# Nanobody side chains against a charged sheet in a YtkA-like domain

The site on the YtkA-like domain-containing protein from Oceanithermus posed a problem of mixed chemistry. Its strands and nearby loops placed acidic and basic side chains among small nonpolar patches, so a binder had to cover those patches without burying an unpartnered charge. All structures and binding outcomes here were predicted from computer-built interfaces, not measured.

Target sequence: MRSAALFVTLVLLLAACKPTKAEPLDADVSITPWPPQVRPSLIAVRIPASLDVVSVKVVGDMTHAGMIPVEAEASRDEDGVWRVRDFDLNMRGDWILTVTAKDRQGKKYVKEVRFTIR

Starting nanobody (VHH): QVQLVETGGGLVQPGGSLRLSCTASGFDFDFYSMNWVRQAPGKGLEWLSGITSTVGRAYYADSVKGRFTISRDNAKNTLYLQMNSLQPDDTAVYFCAKPSPSYYTFGNIHGLDIWGQGTQVTVSS

Modelled complex:
Amino acid sequence: MRSAALFVTLVLLLAACKPTKAEPLDADVSITPWPPQVRPSLIAVRIPASLDVVSVKVVGDMTHAGMIPVEAEASRDEDGVWRVRDFDLNMRGDWILTVTAKDRQGKKYVKEVRFTIR
Amino acid sequence: QVQLVETGGGLVQPGGSLRLSCTASGFDFDFYSMNWVRQAPGKGLEWLSGITSTVGRAYYADSVKGRFTISRDNAKNTLYLQMNSLQPDDTAVYFCAKPSPSYYTFGNIHGLDIWGQGTQVTVSS
Repeated sequence: MRSAALFVTLVLLLAACKPTKAEPLDADVSITPWPPQVRPSLIAVRIPASLDVVSVKVVGDMTHAGMIPVEAEASRDEDGVWRVRDFDLNMRGDWILTVTAKDRQGKKYVKEVRFTIR
Repeated sequence: QVQLVETGGGLVQPGGSLRLSCTASGFDFDFYSMNWVRQAPGKGLEWLSGITSTVGRAYYADSVKGRFTISRDNAKNTLYLQMNSLQPDDTAVYFCAKPSPSYYTFGNIHGLDIWGQGTQVTVSS
């Protein structure tokens, strides 16, 4: 009985599976201050209104072992720009910001922004 | 309703292996990092591992690095922890946890807002 229920659930999940790959995000991403420094920073994400984005997440990571990743959901301001205030750029080195946007239908779009804090 | 359910715990001999699963529902699983935390008898919470949502990059506490492997299957809304070379000191209740949407630094247990009920792992001869 348990195995039969799991089988039916698995078949339904396979039939409802969506693509796992995200499309490229058409956005402008800015970091303030610029050039970037080891300090709390403003991340601003400008997305075309045609994408109907309802949520934005920023993940900060580095290419070196020992980095402690930081993530935050951005807030949409009245000017339509998505911002994370006080994003913790917490060490020198080569950074990767991964910006993920989700539209009203749940479709995801991703942009990576690479920079170096000296 | 947001829910995390851990399974796969049990009794295992020292040197053995277990694989834990955590099934998520009620939220967009592939939008959040996911974390494993344990609580040994009479001890506080210990963050073990985290995995990012988009790139799937894995991070580990020193106590489990090299023995434990975190992974996720976003199509199944499921988080995994493969635990190898288990020792009696690994005996604990194991929880999966989701971070708060506002802000999370990996390893900061206070940034985890939704937790499962936990699954018991006992390593004993």

Numbering runs sequentially along each chain, not by an antibody scheme, and residues belong to the binder unless labelled as the target's. In the starting model, CDR1 met target lysines, CDR2 reached target D61, and CDR3 formed backbone hydrogen bonds with target P69, E71 and E73. Each mutant was made from the incumbent, the best design at that point.

## Mutant 1

With D28->K, D30->E, T52->N and P101->R, predicted affinity was far lower than for the starting design, which remained the incumbent. D28 had formed salt bridges with target K102 and K108, and D30 with the latter. T52 had grazed target V59, and P101 had bonded to the backbone of target E73. The mutant could not be placed reliably. Repulsion between K28 and the target lysines was plausible but was not tested alone.

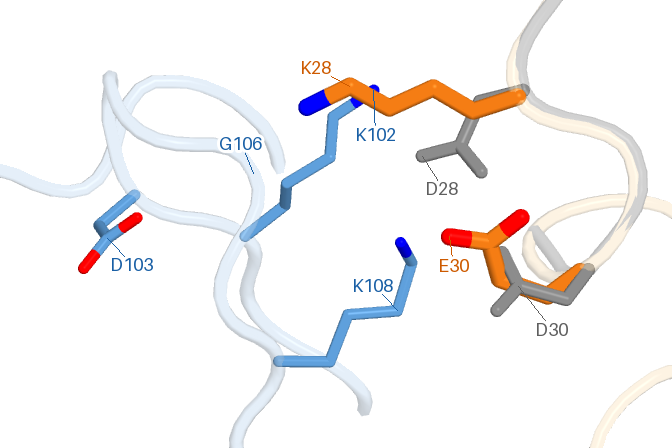
D28->K and D30->E laid onto the earlier pose, with old side chains gray, new ones orange, and target K102 and K108 blue. The close-ups each come from a single predicted structure, whose polar contacts are dashed; only those that persist from model to model count as bonds in the text.

## Mutant 2

The Y103->F, Y104->A mutant showed far poorer predicted binding and was dropped. In CDR3, Y103 had rested on target V70 and A72 and hydrogen-bonded to the backbone of target D88, while Y104 had lain against target E71, sharing a backbone bond. No dependable pose emerged, so losing the first tyrosine's hydroxyl, the second's ring, or both could have been responsible.

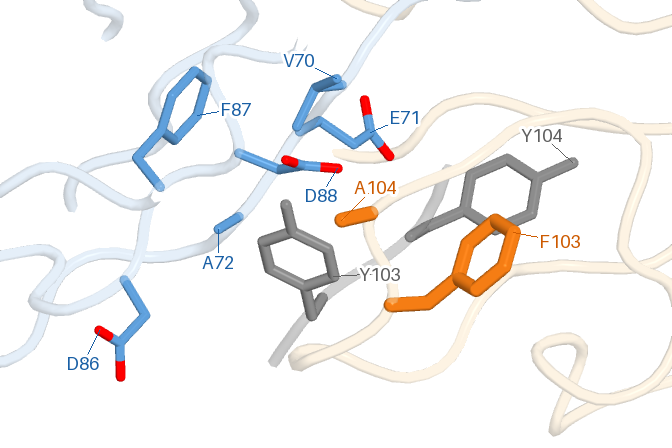
Y103->F and Y104->A beside target V70, E71, A72 and D88.

## Mutant 3

The T54->I, F106->G mutant was predicted to associate more readily and became the incumbent. In CDR2, T54 had hydrogen-bonded to target T100 and touched target V110, whereas I54 lay against that threonine. In CDR3, G106 gave up ring packing on target P69 but kept the backbone bond to it. Elsewhere, T52 gained contact with target P69, S102 replaced P101 in bonding to target E73, and Y59 lost its bond to target D61. Neither swap could be credited separately.

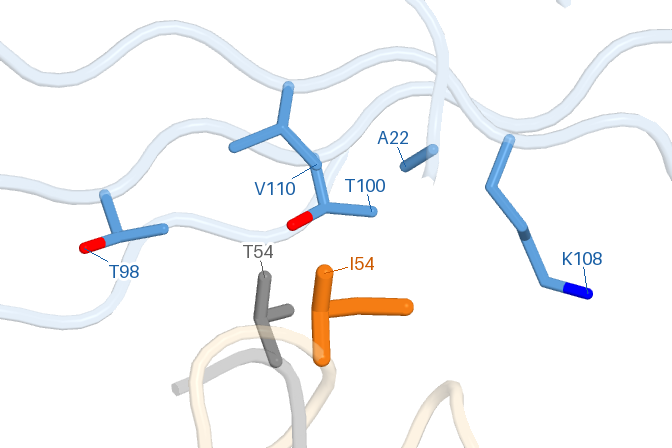
T54->I among target A22, T100, K108 and V110.

## Mutant 4

T52->V improved predicted binding and was carried forward. Both the old and new CDR2 residues packed against target V59 and P69. Valine resembles threonine in shape but has a methyl in place of the hydroxyl, which probably suited these nonpolar partners better.

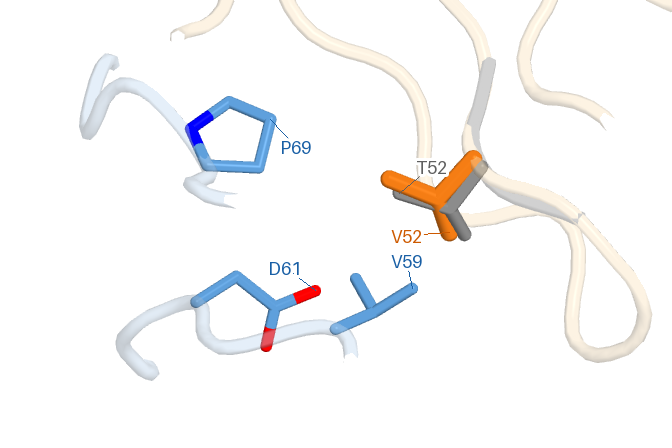
T52->V beside target V59, D61 and P69.

## Mutant 5

When S102->F and Y104->F were made in CDR3, predicted binding went down and the incumbent stayed. F102 only brushed target E71 through E73, losing serine's backbone bond to the last. F104 preserved tyrosine's packing and backbone bond with target E71. This suggested position 102 as the cause, although packing of D30 on target K108 and Y103 on target V70 also disappeared.

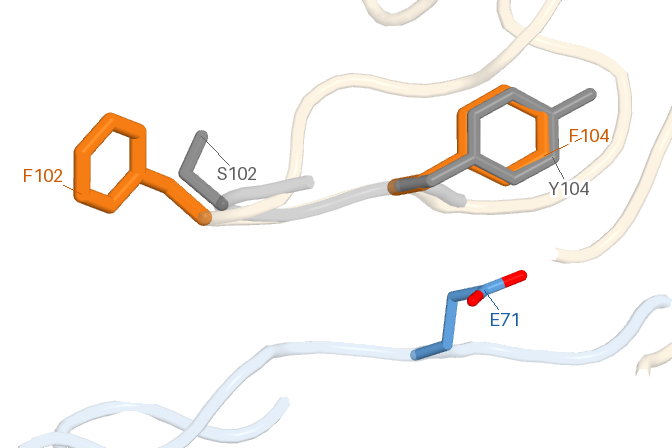
S102->F and Y104->F near target E71.

## Mutant 6

For R57->H with G106->Y, computed affinity was far lower, and neither was kept. In CDR2, R57 had formed salt bridges with target D61 and E112 and a hydrogen bond with target T98, whereas histidine scarcely reached target D61. Y106 added packing on target P69 and E71 and a hydrogen bond to the latter, but these apparently could not offset the lost arginine network.

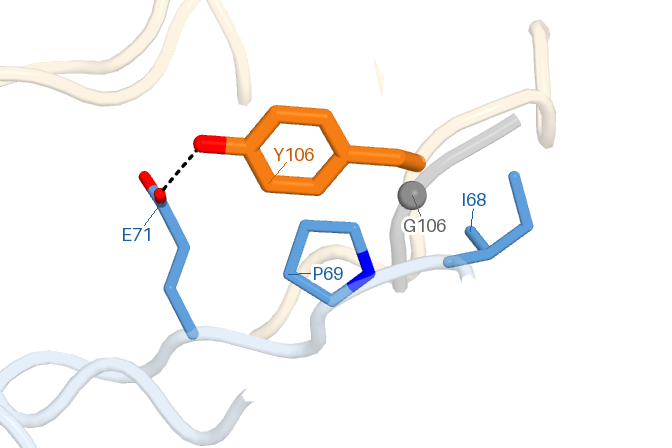
G106->Y beside target I68, P69 and E71.

## Mutant 7

The mutant carrying D28->E, P101->Y, S102->Y and Y104->R showed much poorer modelled binding and was discarded. D28 had paired with target K102 and K108, while the three CDR3 residues had run alongside target E71 through E73. Larger side chains may have disturbed the backbone pairing there, but without a trustworthy pose the cause remained open.

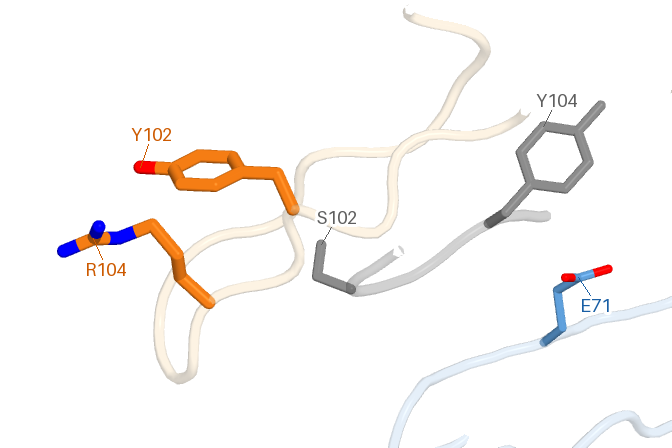
Y104->R and S102->Y laid onto the earlier pose near target E71.

## Mutant 8

With R57->M alone, the nanobody was expected to associate far less readily, so arginine stayed. Methionine lay against target D61 but made neither the salt bridges to target D61 and E112 nor the hydrogen bond to target T98. A long side chain therefore seemed insufficient at this acidic patch without positive charge and hydrogen-bond donors.

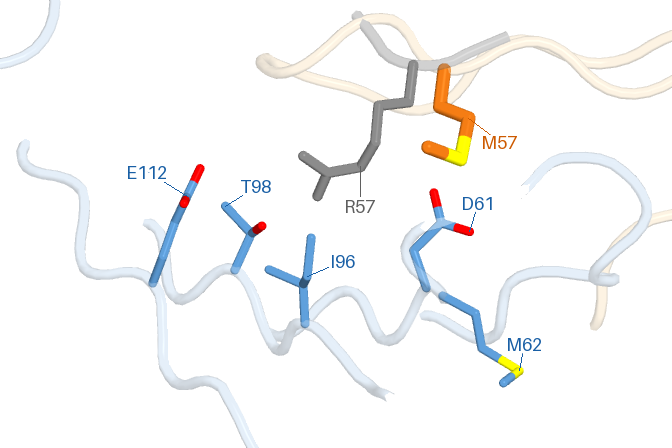
R57->M among target D61, I96, T98 and E112.

## Mutant 9

Together, S33->M, I54->L, R57->L and Y103->G greatly weakened predicted binding and were rejected. The swaps removed the groups through which S33 had bonded to target E71, R57 to target D61 and E112, and Y103 to target D88. They also reshaped the side chain lying on target T100 and V110. The new pose was uncertain, though mutant 8 suggested that losing R57 could have sufficed.

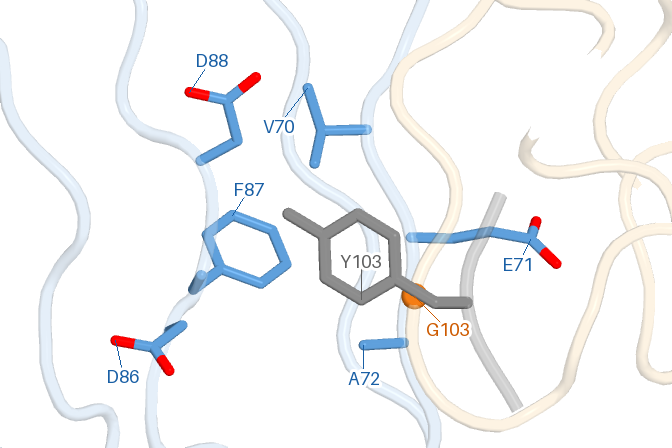
Y103->G near target V70, A72 and D88.

## Mutant 10

When T105->S was made, predicted binding stayed about level, and threonine was retained. This CDR3 residue had only skimmed target I68 and P69, and serine still skimmed the proline. The missing methyl seemed to have contributed little.

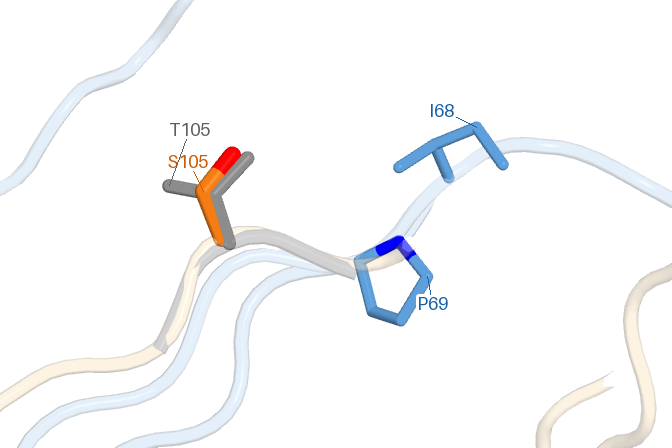
T105->S beside target I68 and P69.

## Mutant 11

With Y59->M and Y104->R, predicted affinity was higher, giving a new incumbent. In CDR2, M59 kept tyrosine's packing on target D61 and P69 but lost its hydrogen bond to the former and its contact with target M67. R104 left target E71 and only grazed target D86.

The whole pose shifted. Framework W47 settled against target G66 and M67, and S33 gained a backbone hydrogen bond to target E71. Meanwhile V52, I54 and S102 lost contacts with target P69, T100 and E73, respectively. The gain may have reflected this new seating more than either side chain's own contacts.

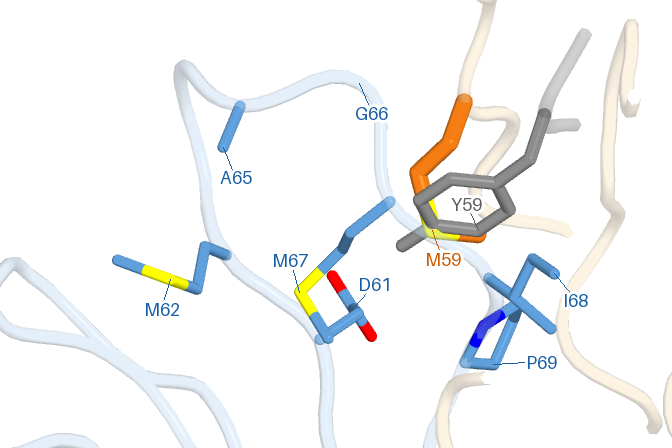
Y59->M beside target D61, M67 and P69.

## Mutant 12

The I109->L mutant showed essentially unchanged predicted binding and was not adopted. In CDR3, leucine packed against target I68, which isoleucine had hardly reached, and G106 gained a backbone hydrogen bond to target D88. The added contacts brought no evident benefit.

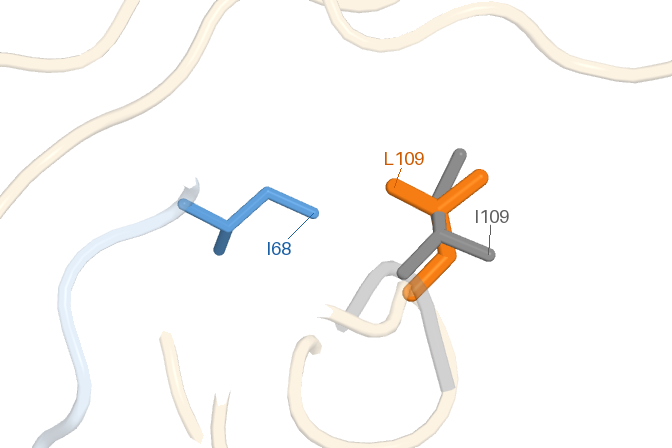
I109->L next to target I68.

## Mutant 13

The S53->R mutant was predicted to associate far less readily and was set aside. Serine in CDR2 had lightly touched target T100, whereas arginine hydrogen-bonded to it and packed against both it and target V59. However, F31 lost its backbone bond to target K57, and V55 lost contact with target T98. The bulky side chain probably displaced its neighbours.

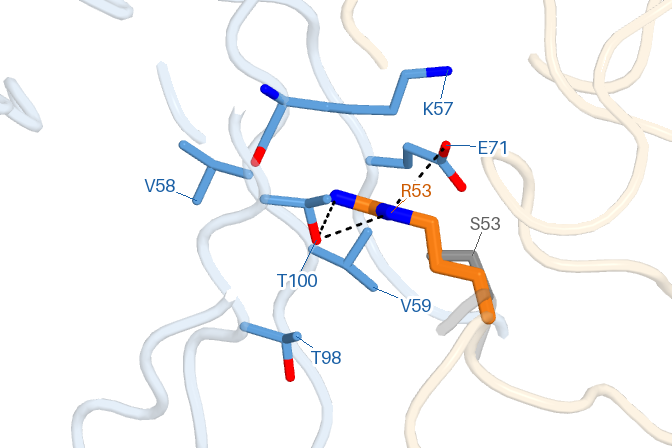
S53->R among target K57, V59, T98 and T100.

## Mutant 14

T105->R with N108->S left computed binding about unchanged, and the incumbent stood. Both CDR3 positions were peripheral. T105 had grazed target D88, and arginine added only glancing contacts with target P40 and D86. Position 108 brushed target I68 before and after.

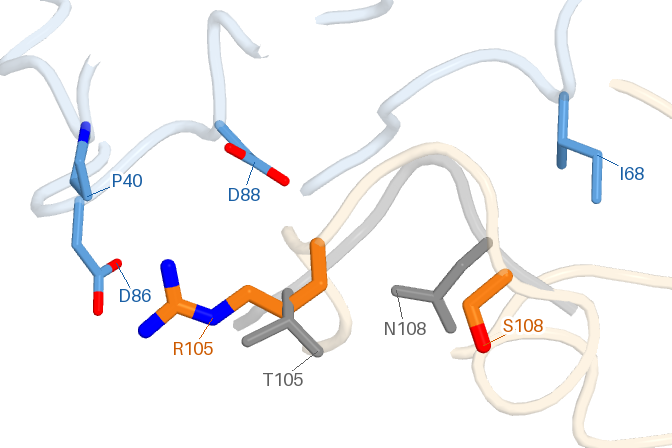
T105->R and N108->S near target P40, I68, D86 and D88.

## Mutant 15

When S53->G, S102->E, T105->R and N108->S were combined, predicted binding went up, and all four were kept. Positions 53 and 105 lost their faint contacts with target T100 and D88, position 102 had no persistent partner before or after, and S108 still brushed target I68. Mutant 14 pointed toward S53->G or S102->E, alone or in combination with the others, but the contacts did not explain the gain.

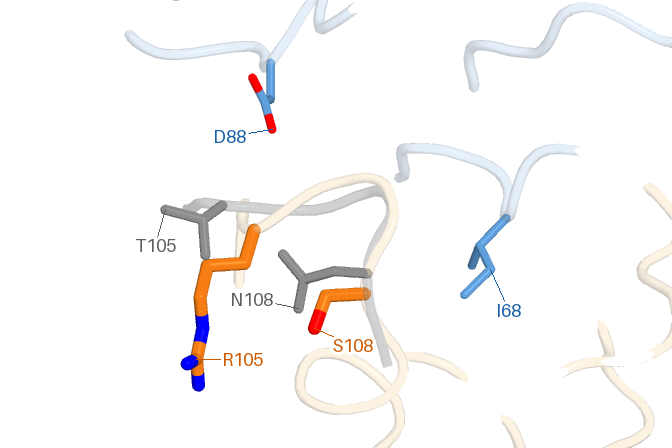
T105->R and N108->S with target I68 and D88.

## Mutant 16

For Y103->I with R104->F, predicted affinity was similar, and the incumbent was retained. Y103 had lightly touched target E71 and A72, while isoleucine found no lasting partner. R104 had skimmed a largely acidic patch, of which phenylalanine brushed only target E71. F31, S33 and P101 gained packing, and P99 lost it. In the shifted pose, positions 103 and 104 appeared fairly tolerant.

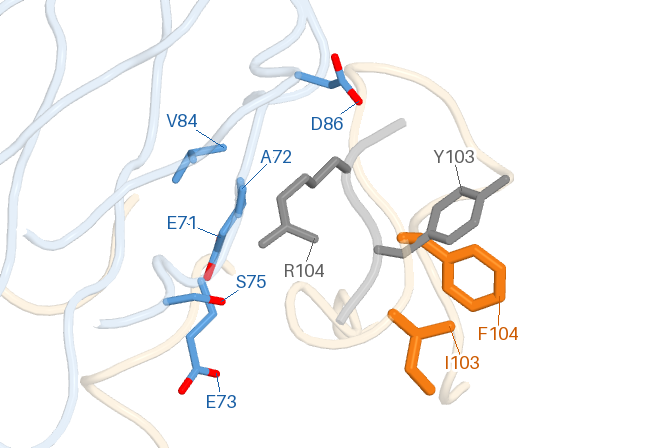
Y103->I and R104->F near target E71, A72, E73 and D86.

## The resulting design

Mutant 15 was the best overall, with far better predicted binding than the start. It carried T52->V, S53->G, T54->I, Y59->M, S102->E, Y104->R, T105->R, F106->G and N108->S, and its interface was modelled with confidence.

Final sequence: QVQLVETGGGLVQPGGSLRLSCTASGFDFDFYSMNWVRQAPGKGLEWLSGIVGIVGRAMYADSVKGRFTISRDNAKNTLYLQMNSLQPDDTAVYFCAKPSPEYRRGGSIHGLDIWGQGTQVTVSS

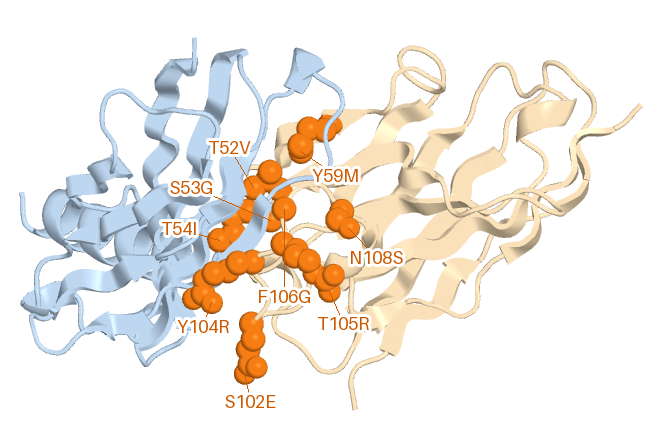
The final complex, with the target pale blue, the binder pale orange, and side chains that differ from the start as orange spheres.

## What the predictions favored

The predictions favored an interface carried mainly by CDR1 and CDR2, with complementary charge at two patches. Acidic D28 and D30 met target K108, with D28 also reaching target K102, although neither was swapped alone. R57 bridged target D61 and E112 and was the best-supported requirement, despite lying near target R114.

Nonpolar packing accompanied these charges. Valine was preferred to threonine at position 52, against target V59. F31 covered target S55 through K57, I54 met target A22, K108 and V110, M59 lay on target D61 and P69, and W47 covered target G66 through I68, though their separate contributions were not established. The small polar S33 hydrogen-bonded to target E71. CDR3 contributed chiefly through P99 on target E71 and the G106 backbone at target D88, while positions 105, 108 and 109 tolerated the swaps tried.

The predictions argued against replacing R57 or putting a bulky residue such as arginine at position 53 and, less certainly, against positive charge at 28 or an aromatic ring at 102. Extra contacts alone did not ensure better predicted binding, especially when established ones were lost.